Our target is a PaaI family thioesterase from Gammaproteobacteria.

Here is its sequence: MNDSENPKLEAVRQLPLHRHLGVTDLTAGEGRSELWLTVGEASTNPAGVLHGGVLYMLCDVASYTALLSVLDHAREAATHDIHVSVMAPATPGERVRFCGRVVQQGKRLVFTEAEARAGDRLLATARVTKTVFTPRGG

And here is our starting nanobody, numbered sequentially along its chain: EVQLVESGGGQVETGGSLRLSCQASGSTFSILVMAWFRQRPGKEREFVATIVIVNDKTTYGSSVKGRFTISRDNAKSTVYLQMNSLKPEDTAVYYCYAWMFLRQSWGQGTQVTVSS

Every structure and every effect on binding here is predicted by computer, not measured.

## Mutant 1: Trp99 to Gln

Let's begin in the binder's CDR3 and change Trp99 to Gln. The predicted effect is neutral. Tryptophan rests against the target's Lys8 and Ala11 and hydrogen-bonds to its Glu76, and glutamine keeps all of that except Ala11. Some contacts shift elsewhere, but reaching Lys8 and Glu76 may be enough here. The starting design remains the template, our best design so far.

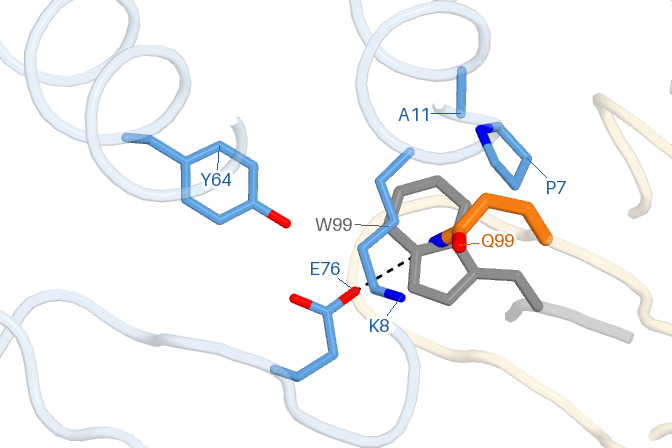
Trp99 to Gln, with the old side chain in gray, the new one in orange and target residues, including Lys8, Ala11 and Glu76, in blue. Here and below, any dashes link polar atoms that lie close in one sampled model; the text follows the consensus of the predictions, so the two can differ.

## Mutant 2: Gln104 to Lys

Further along CDR3, Gln104 to Lys is predicted to weaken binding. Glutamine hydrogen-bonds to the target's Glu76 and His73 backbone, and lies against its Ala74 and Pro135. You might expect lysine to suit a glutamate, but this mutant cannot be placed reliably. Perhaps the site prefers a neutral amide.

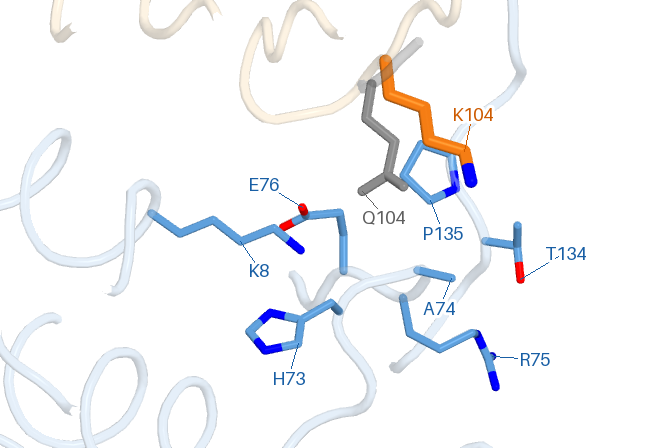
Gln104 to Lys, near target His73, Ala74, Glu76 and Pro135.

## Mutant 3: Asn55 to Gln

In CDR2 we change Asn55 to Gln, and the predicted effect is negative. Asparagine hydrogen-bonds to Gln14 on a target helix. Glutamine carries the same amide one carbon further out, yet the binding mode becomes uncertain, which suggests that spacing matters.

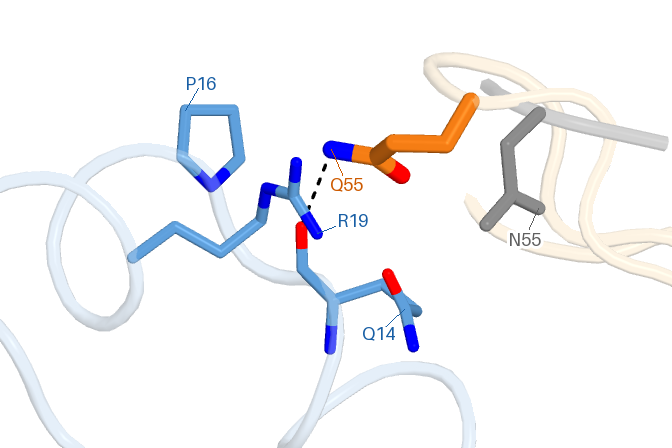
Asn55 to Gln, with target Gln14, Pro16 and Arg19.

## Mutant 4: Leu102 to Val

What about Leu102 to Val, in CDR3? It is predicted to weaken binding. Leucine touches Ala78 on a target strand, and with valine no dependable complex emerges. The shorter side chain may fall short, or its branching may disturb the loop.

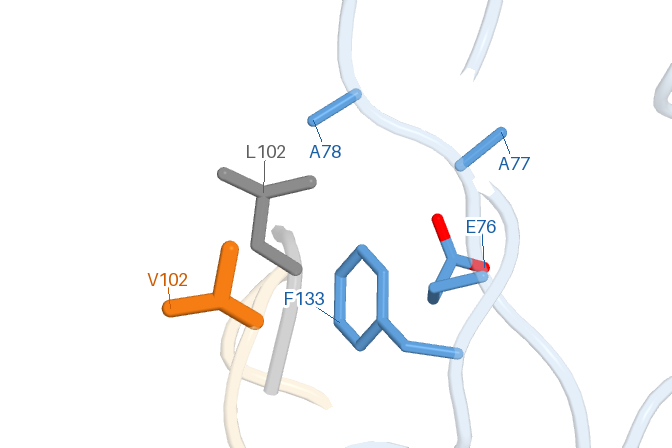
Leu102 to Val, beside target Ala78 and Phe133.

## Mutant 5: Val33 to Ala

Now take Val33 to Ala in CDR1, where the predicted effect is positive. Valine presses on the target's Pro7, whereas alanine only grazes Pro7 and Ala11. But notice the neighbors: the binder's Ala35 and Phe47 now meet that proline, and its Val52 reaches target Ala11. Less bulk probably lets the target helix settle closer. This mutant becomes the template.

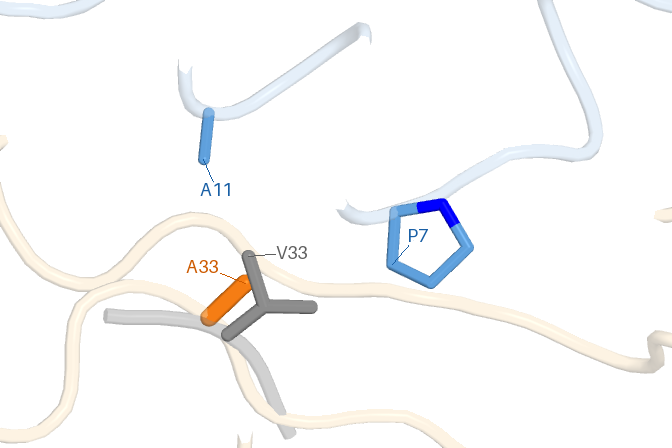
Val33 to Ala, with target Pro7 and Ala11.

## Mutant 6: Leu32 to Tyr

Next door, Leu32 to Tyr is predicted to weaken binding sharply. Leucine only brushes the target's Ala11, and the mutant has no trustworthy placement. So faint a contact hardly explains the loss, though the larger ring may crowd the helix or reshape CDR1.

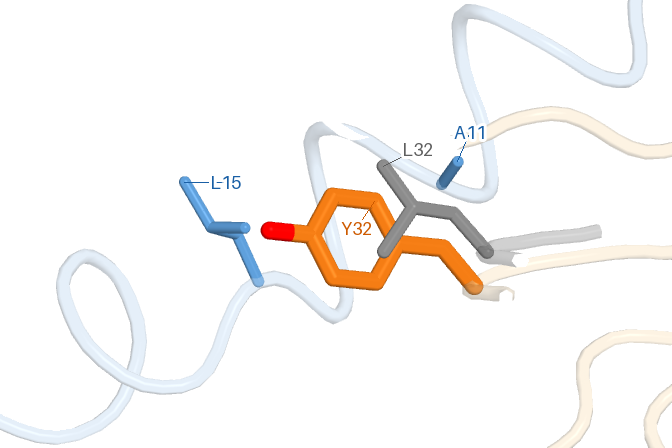
Leu32 to Tyr, near target Ala11 and Leu15.

## Mutant 7: Phe101 to Leu

Back in CDR3, Phe101 to Leu has a strongly negative predicted effect. Phenylalanine lies against the target's Tyr64. Leucine is also hydrophobic, but it leaves the docking in doubt. Its branched shape may fit poorly where a flat ring is tolerated.

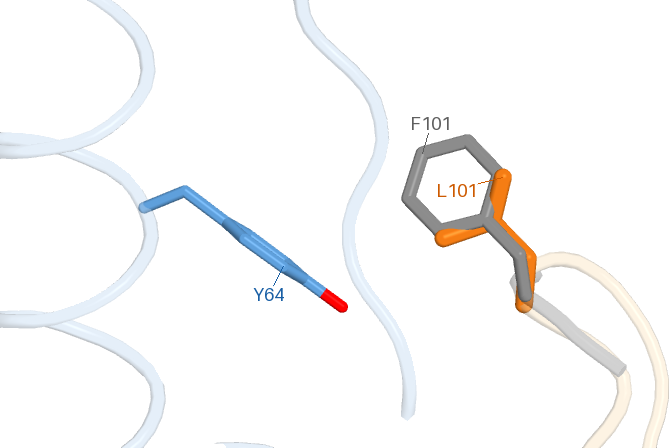
Phe101 to Leu, beside target Tyr64.

## Mutant 8: Phe101 to Gly

At the same position, Phe101 to Gly is predicted to strengthen binding. Glycine gives up the packing against the target's Tyr64 and merely skims it and Glu76, so the contacts don't explain the gain. Possibly the loop benefits from room or backbone freedom that neither phenylalanine nor leucine allows. We carry Gly101 forward with Ala33.

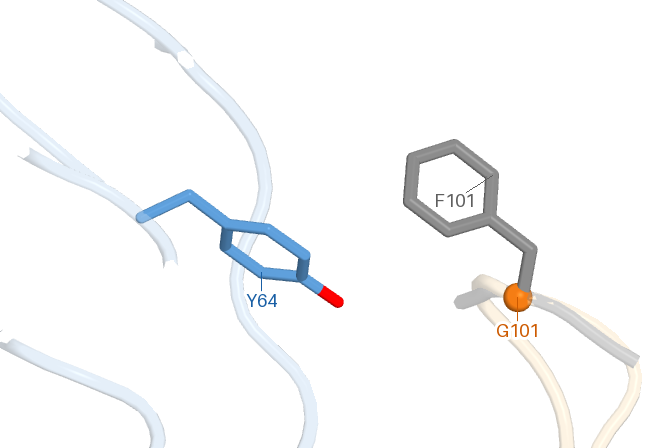
Phe101 to Gly, beside target Tyr64.

## Mutant 9: Lys57 to His

Changing Lys57 to His in CDR2 leaves predicted binding about the same. Both side chains lie against the target's Glu10 and Gln14, and histidine replaces the salt bridge to Glu10 with a hydrogen bond. A polar partner seems sufficient, even without a full charge. The template keeps its lysine.

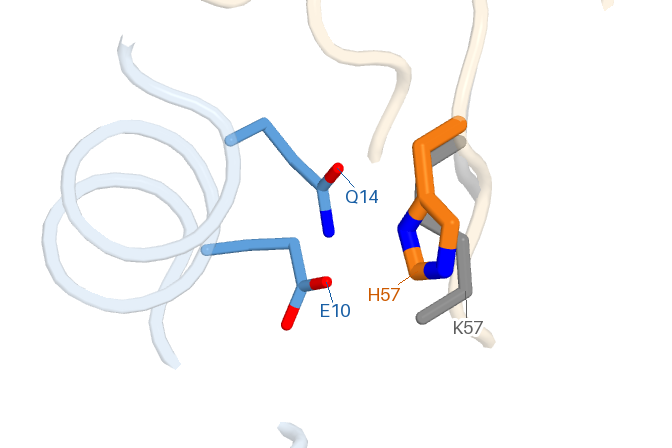
Lys57 to His, with target Glu10 and Gln14.

## Mutant 10: Gln104 to Ser

For Gln104 to Ser in CDR3, the predicted effect is negative. Serine keeps the hydrogen bond to the target's Glu76 but loses the one to its His73 backbone, along with the contacts to Ala74 and Pro135. It is probably too small to bridge these partners.

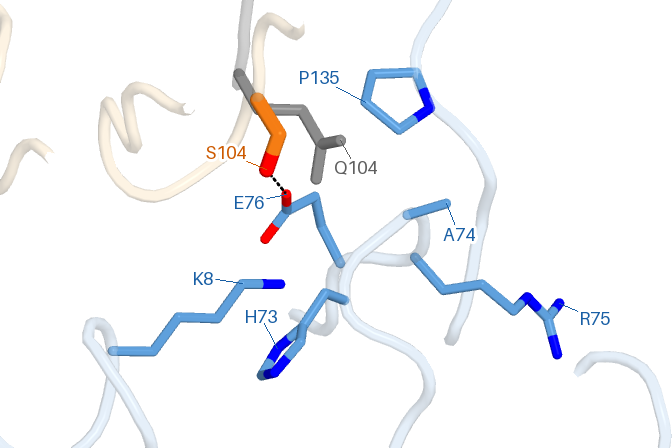
Gln104 to Ser, near target His73, Ala74, Glu76 and Pro135.

## Mutant 11: Tyr97 to Gly

At the base of CDR3, Tyr97 to Gly is predicted to weaken binding greatly. In this template the tyrosine sits against the target's Pro7, and without it the complex is poorly defined. Glycine likely removes both a contact surface and support for the loop.

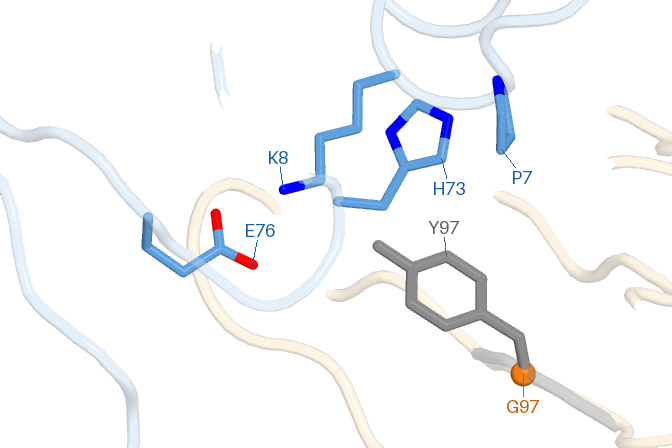
Tyr97 to Gly, overlaid on the template's pose, with target Pro7, Lys8, His73 and Glu76.

## Mutant 12: Trp99 to Asp

Now we change Trp99 to Asp in CDR3, and the predicted effect is strongly negative. Recall that tryptophan spans the target's Lys8, Ala11 and Glu76. We have no reliable geometry for aspartate, but it is shorter than the tolerated glutamine, cannot normally donate a side-chain hydrogen bond, and may repel Glu76.

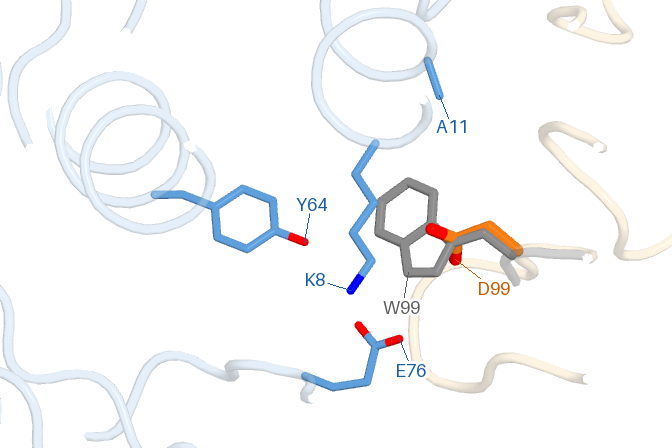
Trp99 to Asp, overlaid on the template's pose, with target Lys8, Ala11 and Glu76.

## Mutant 13: Tyr97 to Gln

With Tyr97 to Gln, binding is predicted to weaken severely. The CDR3 ring that meets the target's Pro7 is gone, and the binder's position becomes unclear. Since neither glycine nor a sizeable polar residue can stand in, the aromatic ring itself probably matters.

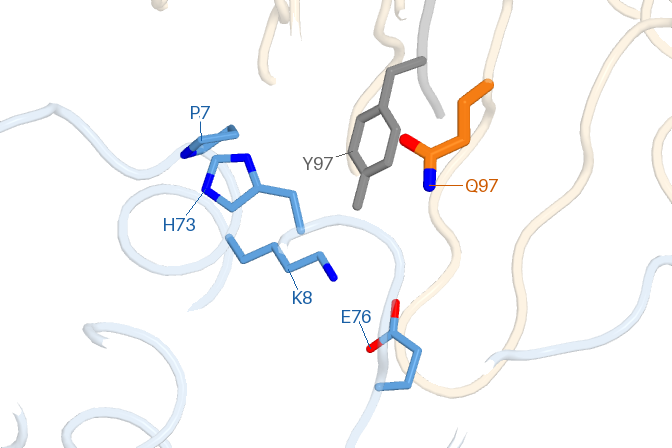
Tyr97 to Gln, near target Pro7, Lys8, His73 and Glu76.

## Mutant 14: Gln104 to Asn

The CDR3 substitution Gln104 to Asn has a positive predicted effect. Asparagine keeps the hydrogen bonds to the target's Glu76 and His73 backbone and adds one to its Ala74 backbone, while letting go of Pro135. The binder's Tyr97 also gains packing and a backbone hydrogen bond with target His73. The shorter amide seems to draw this target loop closer, and Asn104 joins the template.

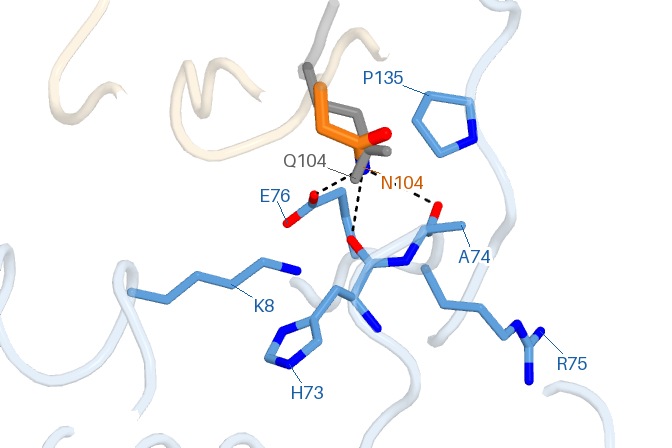
Gln104 to Asn, with target His73, Ala74, Glu76 and Pro135.

## Mutant 15: Trp99 to Asn

And Trp99 to Asn, in the same loop? That is predicted to weaken binding substantially. Tryptophan's contacts with the target's Lys8, Ala11 and Glu76 give way to an uncertain arrangement. Asparagine is neutral, so charge alone cannot explain the losses at this position. Glutamine's tolerance, though seen in an earlier template, points to reach.

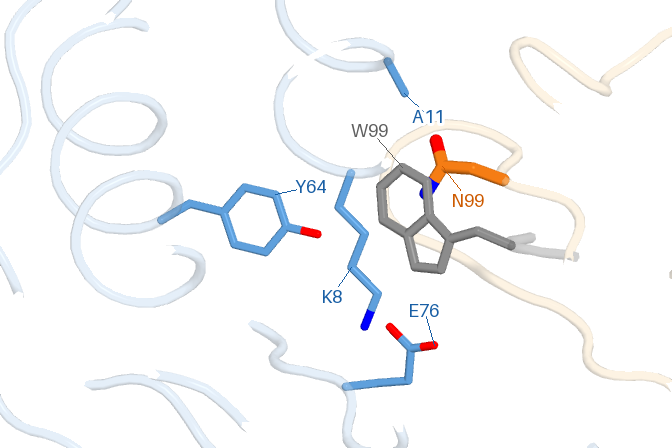
Trp99 to Asn, near target Lys8, Ala11 and Glu76.

## Mutant 16: Asn104 to Pro

When we change Asn104 to Pro in CDR3, the predicted effect is large and negative. Proline has no side-chain amide to bond with the target's His73, Ala74 and Glu76, and no convincing complex appears. Its rigid ring may also distort the binder's backbone.

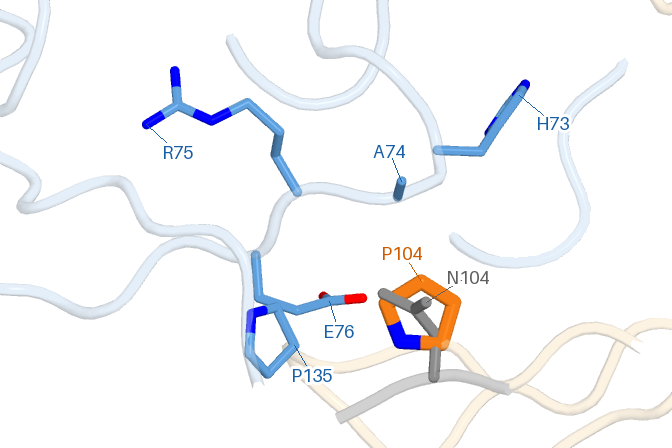
Asn104 to Pro, overlaid on the template's pose, with target His73, Ala74 and Glu76.

## Mutant 17: Arg103 to Ser

One residue back, Arg103 to Ser is predicted to strengthen binding. Arginine makes only glancing contact with the target's Glu76 and Pro135, whereas serine settles against Pro135. Elsewhere, binder Ser62 loses a backbone hydrogen bond to target Glu5, and binder Leu102 loses contact with target Phe133. A small residue may fit better here, but the contacts only partly explain the gain. We keep Ser103.

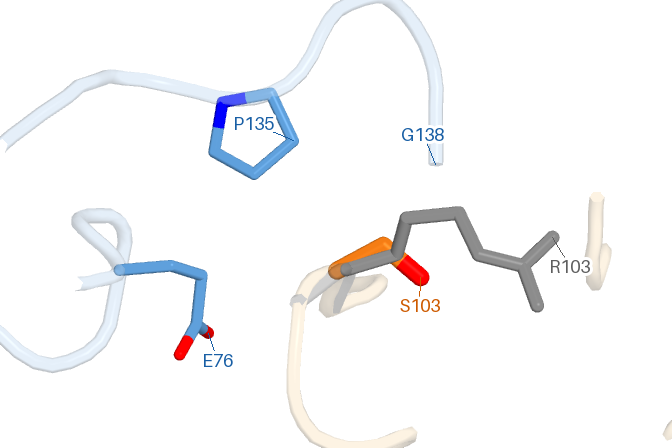
Arg103 to Ser, with target Glu76, Pro135 and Gly138.

## The resulting design

Our best design combines Val33 to Ala, Phe101 to Gly, Arg103 to Ser and Gln104 to Asn. Together, these substitutions are predicted to strengthen binding greatly over the start, and the interface is modelled with confidence.

Here is its sequence: EVQLVESGGGQVETGGSLRLSCQASGSTFSILAMAWFRQRPGKEREFVATIVIVNDKTTYGSSVKGRFTISRDNAKSTVYLQMNSLKPEDTAVYYCYAWMGLSNSWGQGTQVTVSS

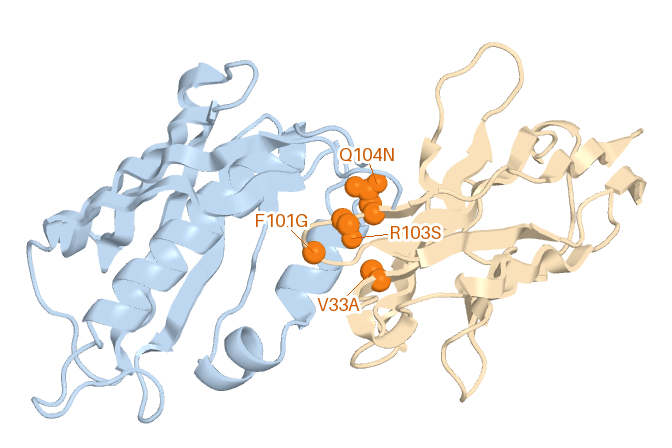
The whole final complex, with the target in pale blue, the binder in pale orange and the side chains that differ from the start as orange spheres.

So what does this target want? Along its helix from Pro7 to Gln14, the predictions favor a close-fitting, mostly hydrophobic surface, supplied by the binder's Ala35, Phe37, Phe47, Thr50, Val52 and Val54. Polar partners complete it: asparagine at binder position 55 for target Gln14, and lysine or histidine at 57 for target Glu10.

Around the target's His73, Ala74 and Glu76, they favor tyrosine at binder position 97, a long hydrogen-bond donor such as tryptophan or glutamine at 99, and an amide at 104, preferably asparagine. Nearby they favor small residues, with alanine at 33, glycine at 101 and serine at 103.

Every substitution we keep makes a side chain smaller, but that preference is local. The predictions argue against trimming the binder's Tyr97 or Leu102, and against short polar residues at 99. They also disfavor tyrosine at 32, glutamine at 55, leucine at 101, and lysine, serine or proline at 104. What they favor overall is less bulk around the main contacts, with enough reach left in those contacts to meet the target.